Q: What is the target, and where does the binder sit?

A: It is a nuclear transport factor 2 family protein from Alphaproteobacteria. The site spans helices, strands and loops, mixing charged and hydrophobic side chains.

Q: Here is the target: MRRDAELLDAIQTYFDALYTCDLALFDRIFHPACSLFDADEGRITVDPIADYRAVIAKRVSPASRGQDREDDIILIDWLSEKAATVKVRLRIHANIFIDHLCFARGEEGWRIVAKVWHLESVRA

And the starting 63-residue minibinder: SAEMFYKLGIRANSKTMAILERDGKTGSAVYKKAKSLYKEAKRLLAAGIPSEDLIYQLFAFIR

Co-folded model of the target and the binder:
């Protein structure tokens, strides 16, 4: 499988994990040392991946509500053949999120090692 | 823990309200729901009262 095809599959796994709240997909795509960061409230907030996993485990999935998918890849910025930052936009319920996903490719494939995110808009 | 979920839910619903206030949509059903969840989560967090029902509802708006 070509390098770009492997990363595209990893990005799709990310979208699917959040759409379905499937913890097996989540664990496949997120590195255990990953943290999530945002500054939407004017300070840097850090959420270790374990805290986010606990949220995903309890979240009512968009899939369970039959929501239309609104997943977009905006940019893939290659650092090297084994590292890329990917900008995506996705819908979770009423919320439209925009993310910078820092991907790295190790022996087990591509994984997200950092996510910086922003709540872009709310459908009302 | 219930405390962690309440704090995350309060933060998420506060962000949702801020966006809708910015956009002039405080009359929307989404805004009214977010505000209701925000208030109840703050109350139960301060009281130290767990509620599985409230935790379930909070995650309809979380990332």

How are variants judged?

A: Each is compared with the parent sequence, the best design so far. Structures and binding outcomes alike are predictions, unsupported by any experiment.

Q: Is the effect of the binder replacement p.Arg63His on predicted affinity positive, negative, or null?

A: Positive, so it enters the parent sequence. The binder's terminal arginine pairs with target Asp47 and lies against Tyr52, Phe97 and Trp117, whereas histidine only grazes the target. Binder Ser14 gains a hydrogen bond to target Glu41, so the benefit may be indirect.

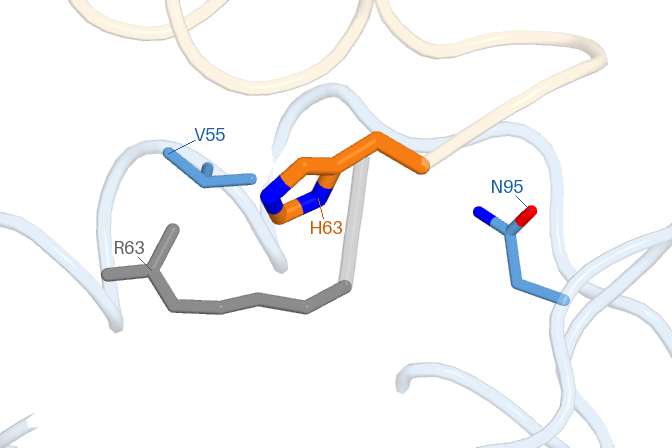
p.Arg63His near target Val55 and Asn95, with the old binder overlaid on the new pose, the old side chain gray, the new orange and target residues blue. Throughout, dashed lines are the polar contacts of just the one model drawn; the text goes by what most predictions agree on, which may be fewer bonds.

Q: Is the p.Tyr56Ala variant expected to bind worse?

A: No, about equally, and tyrosine stays. In the binder's third helix, it rests on target Val60, which alanine hardly reaches. That contact seems dispensable.

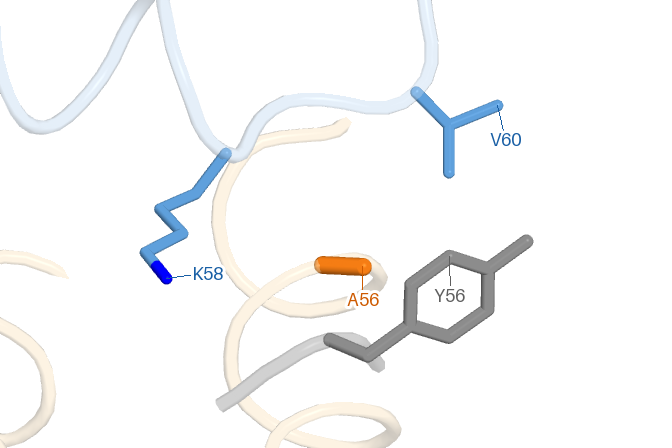
p.Tyr56Ala with target Lys58 and Val60.

Q: Determine whether predicted binding rises after p.Met4Tyr.

A: No, it falls. Either side chain at this first-helix position meets target Asp51, but binder Phe61 loses contact with target Arg65. A rigid ring may fit less easily than flexible methionine.

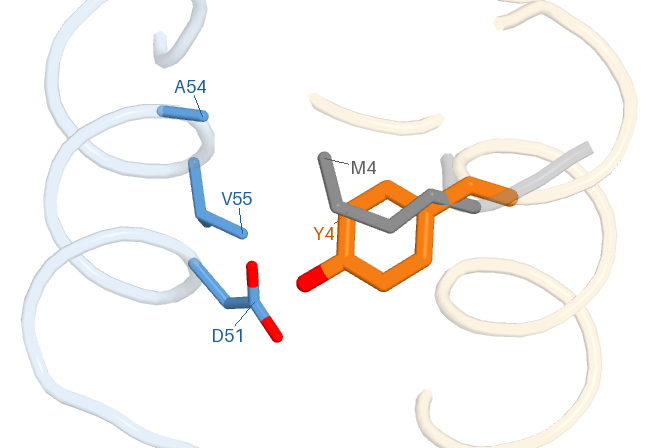
p.Met4Tyr with target Asp51, Ala54 and Val55.

Q: Is p.Ala60Asp deleterious to modelled binding?

A: No, it is highly advantageous and is carried forward. In the third helix, alanine touches target Val60 and hydrogen-bonds to Arg65 through the backbone. Aspartate forms a salt bridge with that arginine and lies against target His93. Pairing opposite charges probably explains the gain, even though binder Lys15 loses its salt bridge to target Asp40.

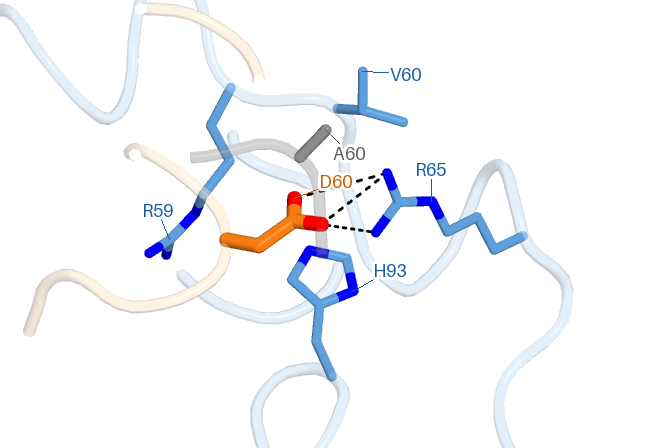
p.Ala60Asp with target Arg59, Val60, Arg65 and His93.

Q: Is the predicted effect of p.Tyr56Arg positive, negative, or null?

A: Null, so the parent sequence stands. Tyrosine now leans on target Lys58, while arginine leans on Val60, apparently an even trade.

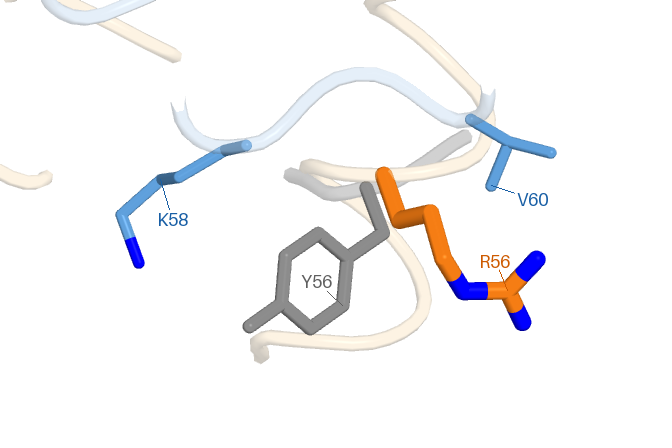
p.Tyr56Arg with target Lys58 and Val60.

Q: Is the p.Ser14Leu variant predicted to bind worse?

A: Yes, worse. This first-helix serine hydrogen-bonds to target Glu41. Leucine's side chain has no donor and merely brushes the glutamate, so the missing bond is a likely cause.

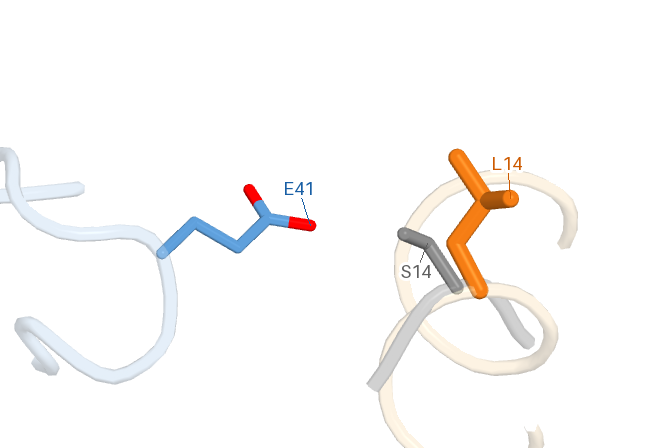
p.Ser14Leu with target Glu41.

Q: Does computed binding rise after p.Lys15Tyr?

A: No, it stays flat, and lysine remains. From the first helix, both side chains contact target Asp40, Glu41 and Trp117. Tyrosine exchanges the salt bridge to target Asp38 for a hydrogen bond and added packing, which may compensate.

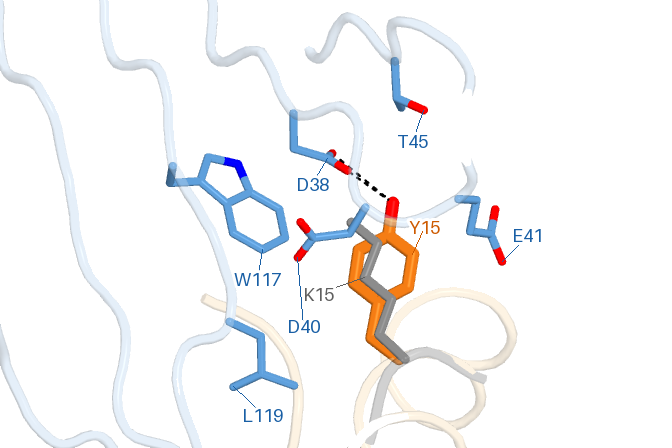
p.Lys15Tyr with target Asp38, Asp40, Glu41 and Trp117.

Q: Is p.Leu20Met deleterious to predicted binding?

A: Yes, deleterious. Both residues sit against target Val122 from the first helix, and binder Arg22 and Lys25 even gain hydrogen bonds to the target's backbone. The contacts do not explain the decline.

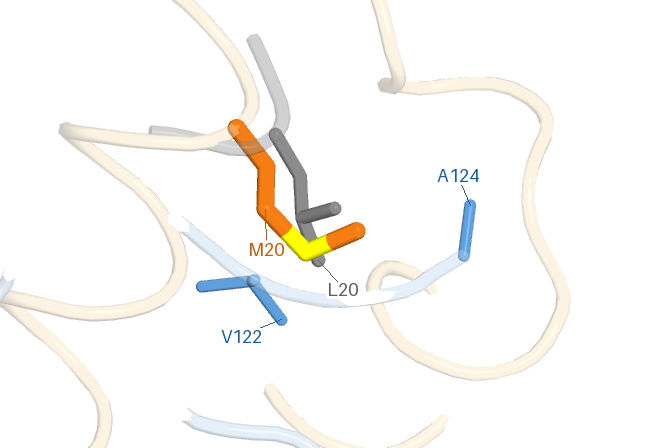
p.Leu20Met with target Val122 and Ala124.

Q: What effect does p.Phe5Gln have on modelled affinity?

A: A strongly negative one. The first-helix phenylalanine covers Ala54 and Val55 on a target helix, while glutamine only skims Ala54. A polar amide is probably a poor cover for this hydrophobic patch.

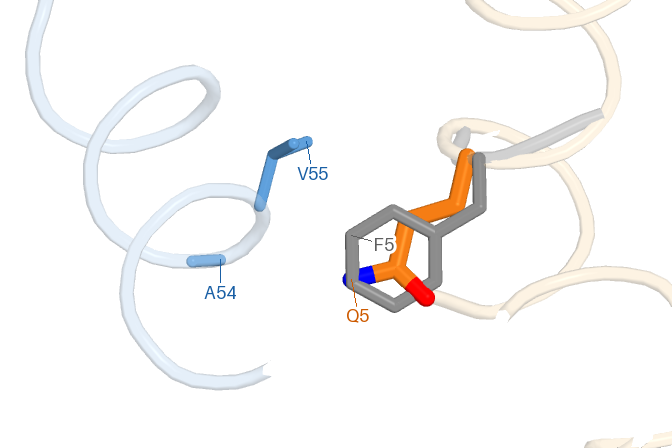
p.Phe5Gln with target Ala54 and Val55.

Q: Is the p.Ile62Leu variant expected to bind worse?

A: Yes, worse. In the binder's tail, leucine keeps the contact with target Val55 and the backbone hydrogen bond to Arg59, but loses Tyr52. Binder Phe5 also leaves target Val55, and binder Ser14 loses its hydrogen bond. Isoleucine's branching may help seat the wider interface.

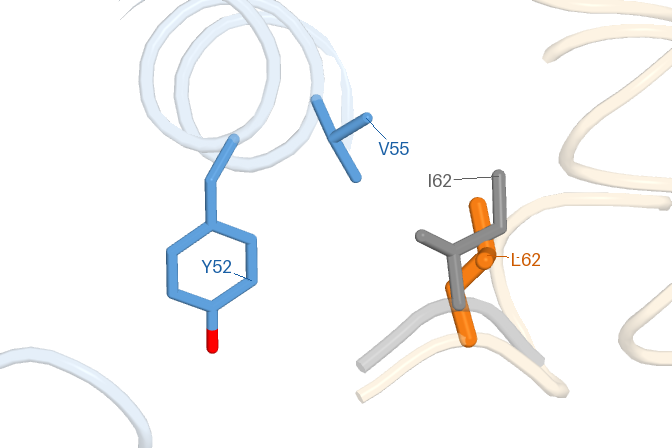
p.Ile62Leu with target Tyr52 and Val55.

Q: Determine whether predicted binding rises after p.Tyr56Phe.

A: No, it falls. Without its hydroxyl, the ring scarcely reaches target Lys58. Yet alanine and arginine are tolerated without leaning on that lysine, so this lost contact is not a sufficient explanation.

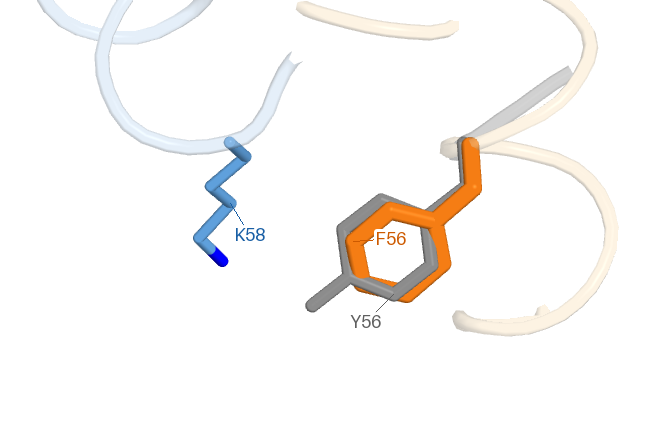
p.Tyr56Phe with target Lys58.

Q: Is p.Ile10Leu deleterious to computed binding?

A: Yes, deleterious. Neither residue has a consistent target contact, so the interface offers no explanation. The replacement might alter how the first helix fits within the binder.

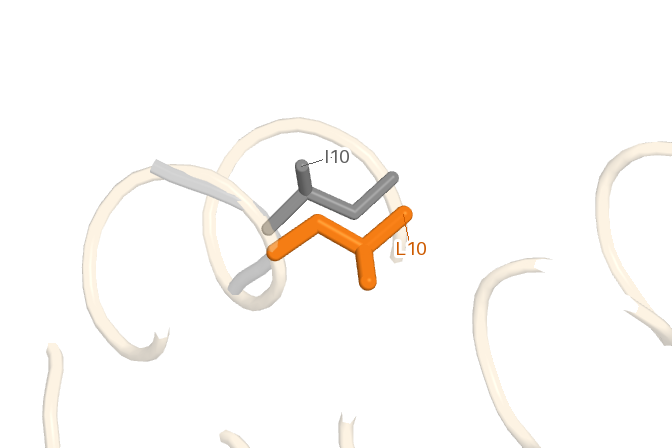
p.Ile10Leu, with no target residue near enough to draw.

Q: Is the effect of p.Phe59Thr on predicted affinity positive, negative, or null?

A: Positive, and it joins the parent sequence. This third-helix threonine retains phenylalanine's contacts with target Val55, Lys58 and Arg59, and adds a backbone hydrogen bond to Arg59. Binder Ile55 also settles against target Lys58, and binder Val30 shifts from target Ala94 to Val122 and Ala124. The smaller side chain may allow a closer approach.

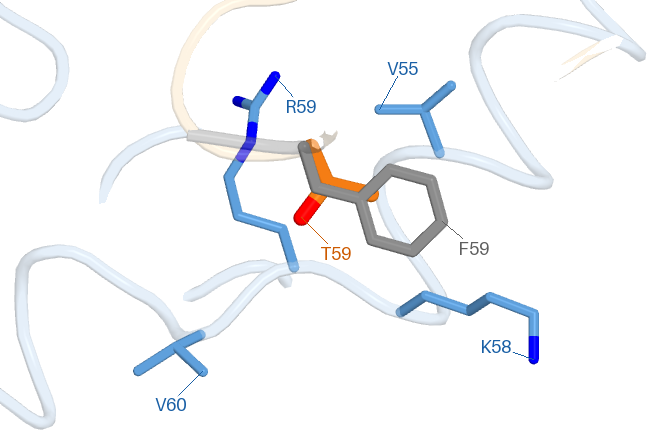
p.Phe59Thr with target Val55, Lys58, Arg59 and Val60.

Q: Is the p.Ser14Asn variant predicted to bind worse?

A: No, about equally, and serine stays. Asparagine also hydrogen-bonds to target Glu41. Together with the leucine result, this suggests that the bond matters more than which residue donates it.

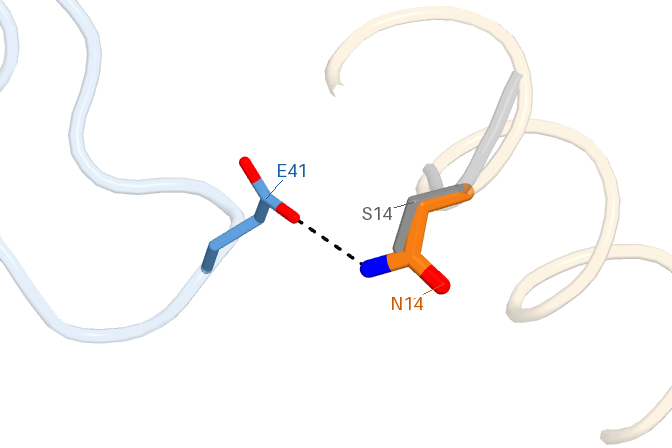
p.Ser14Asn with target Glu41.

Q: Does modelled binding rise after p.Asp60Glu?

A: No, it stays flat, so aspartate remains. Glutamate preserves the salt bridge with target Arg65 and still touches His93, though without the hydrogen bond aspartate now makes to that histidine. The negative charge appears to be the main requirement.

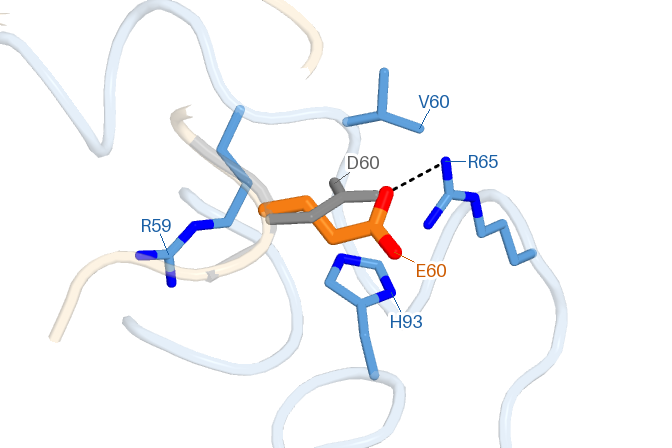
p.Asp60Glu with target Arg59, Val60, Arg65 and His93.

Q: Is p.His63Leu deleterious to predicted binding?

A: Yes, deleterious. In the current parent sequence, histidine hydrogen-bonds to target Tyr52, Asp99 and Lys115 and nestles against Phe97 and Trp117. Leucine touches target Leu36, Tyr52 and Trp117 but makes none of those bonds. Despite its aromatic lining, this pocket seems to favor a polar occupant.

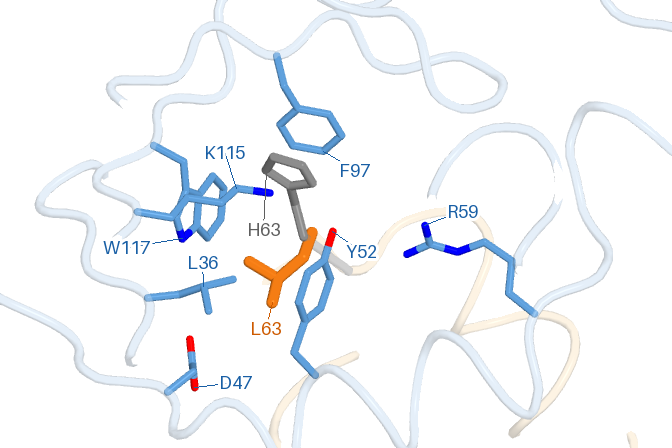
p.His63Leu with target Leu36, Tyr52, Phe97, Lys115 and Trp117.

Q: What effect does p.Met4Trp have on computed affinity?

A: A strongly negative one. Tryptophan keeps methionine's contact with target Asp51 and spreads onto Ala54 and Val55. Binder Phe5 already uses that patch, so crowding is plausible. Tyrosine's decline also fits a position with little room for rings.

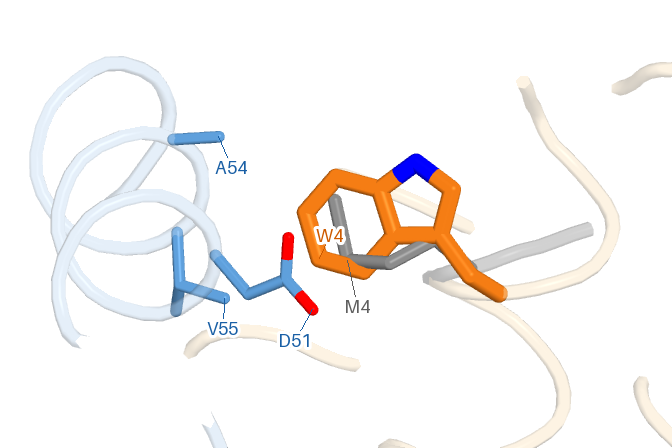
p.Met4Trp with target Asp51, Ala54 and Val55.

Q: Which variant ranks best overall?

A: The one carrying p.Phe59Thr + p.Ala60Asp + p.Arg63His. It is predicted to bind far better than the start, with a confidently modelled interface.

Its sequence is: SAEMFYKLGIRANSKTMAILERDGKTGSAVYKKAKSLYKEAKRLLAAGIPSEDLIYQLTDFIH

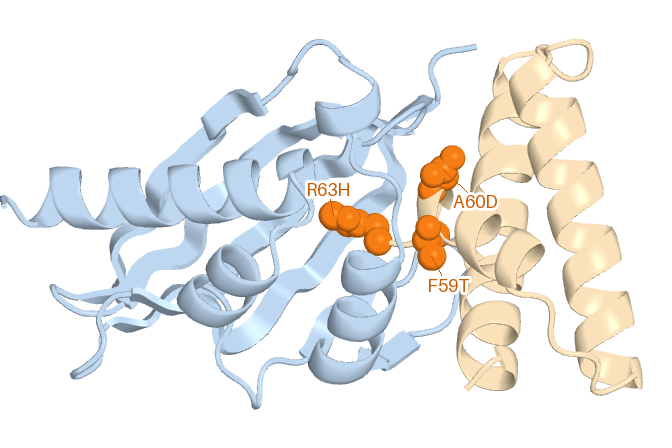
The whole final complex, with the target pale blue, the binder pale orange and side chains differing from the start as orange spheres.

Q: What does this target want from a binder?

A: At the binder's C-terminal end, the predictions favor an acidic residue at 60 facing target Arg65, and threonine over phenylalanine at 59. They prefer isoleucine at 62 beside target Val55, and histidine at 63 to hydrogen-bond with target Tyr52, Asp99 and Lys115.

Along the first helix, they favor phenylalanine at 5 covering target Ala54 and Val55, and a small hydrogen-bond donor at 14 for target Glu41. At 15, either lysine or tyrosine can engage target Asp38.

They disfavor bulky aromatics at binder position 4, glutamine at 5, and leucine at the hydrogen-bonding positions 14 and 63. Even conservative replacements call for care: leucine at 10 or 62, methionine at 20 and phenylalanine at 56 all weaken predicted binding.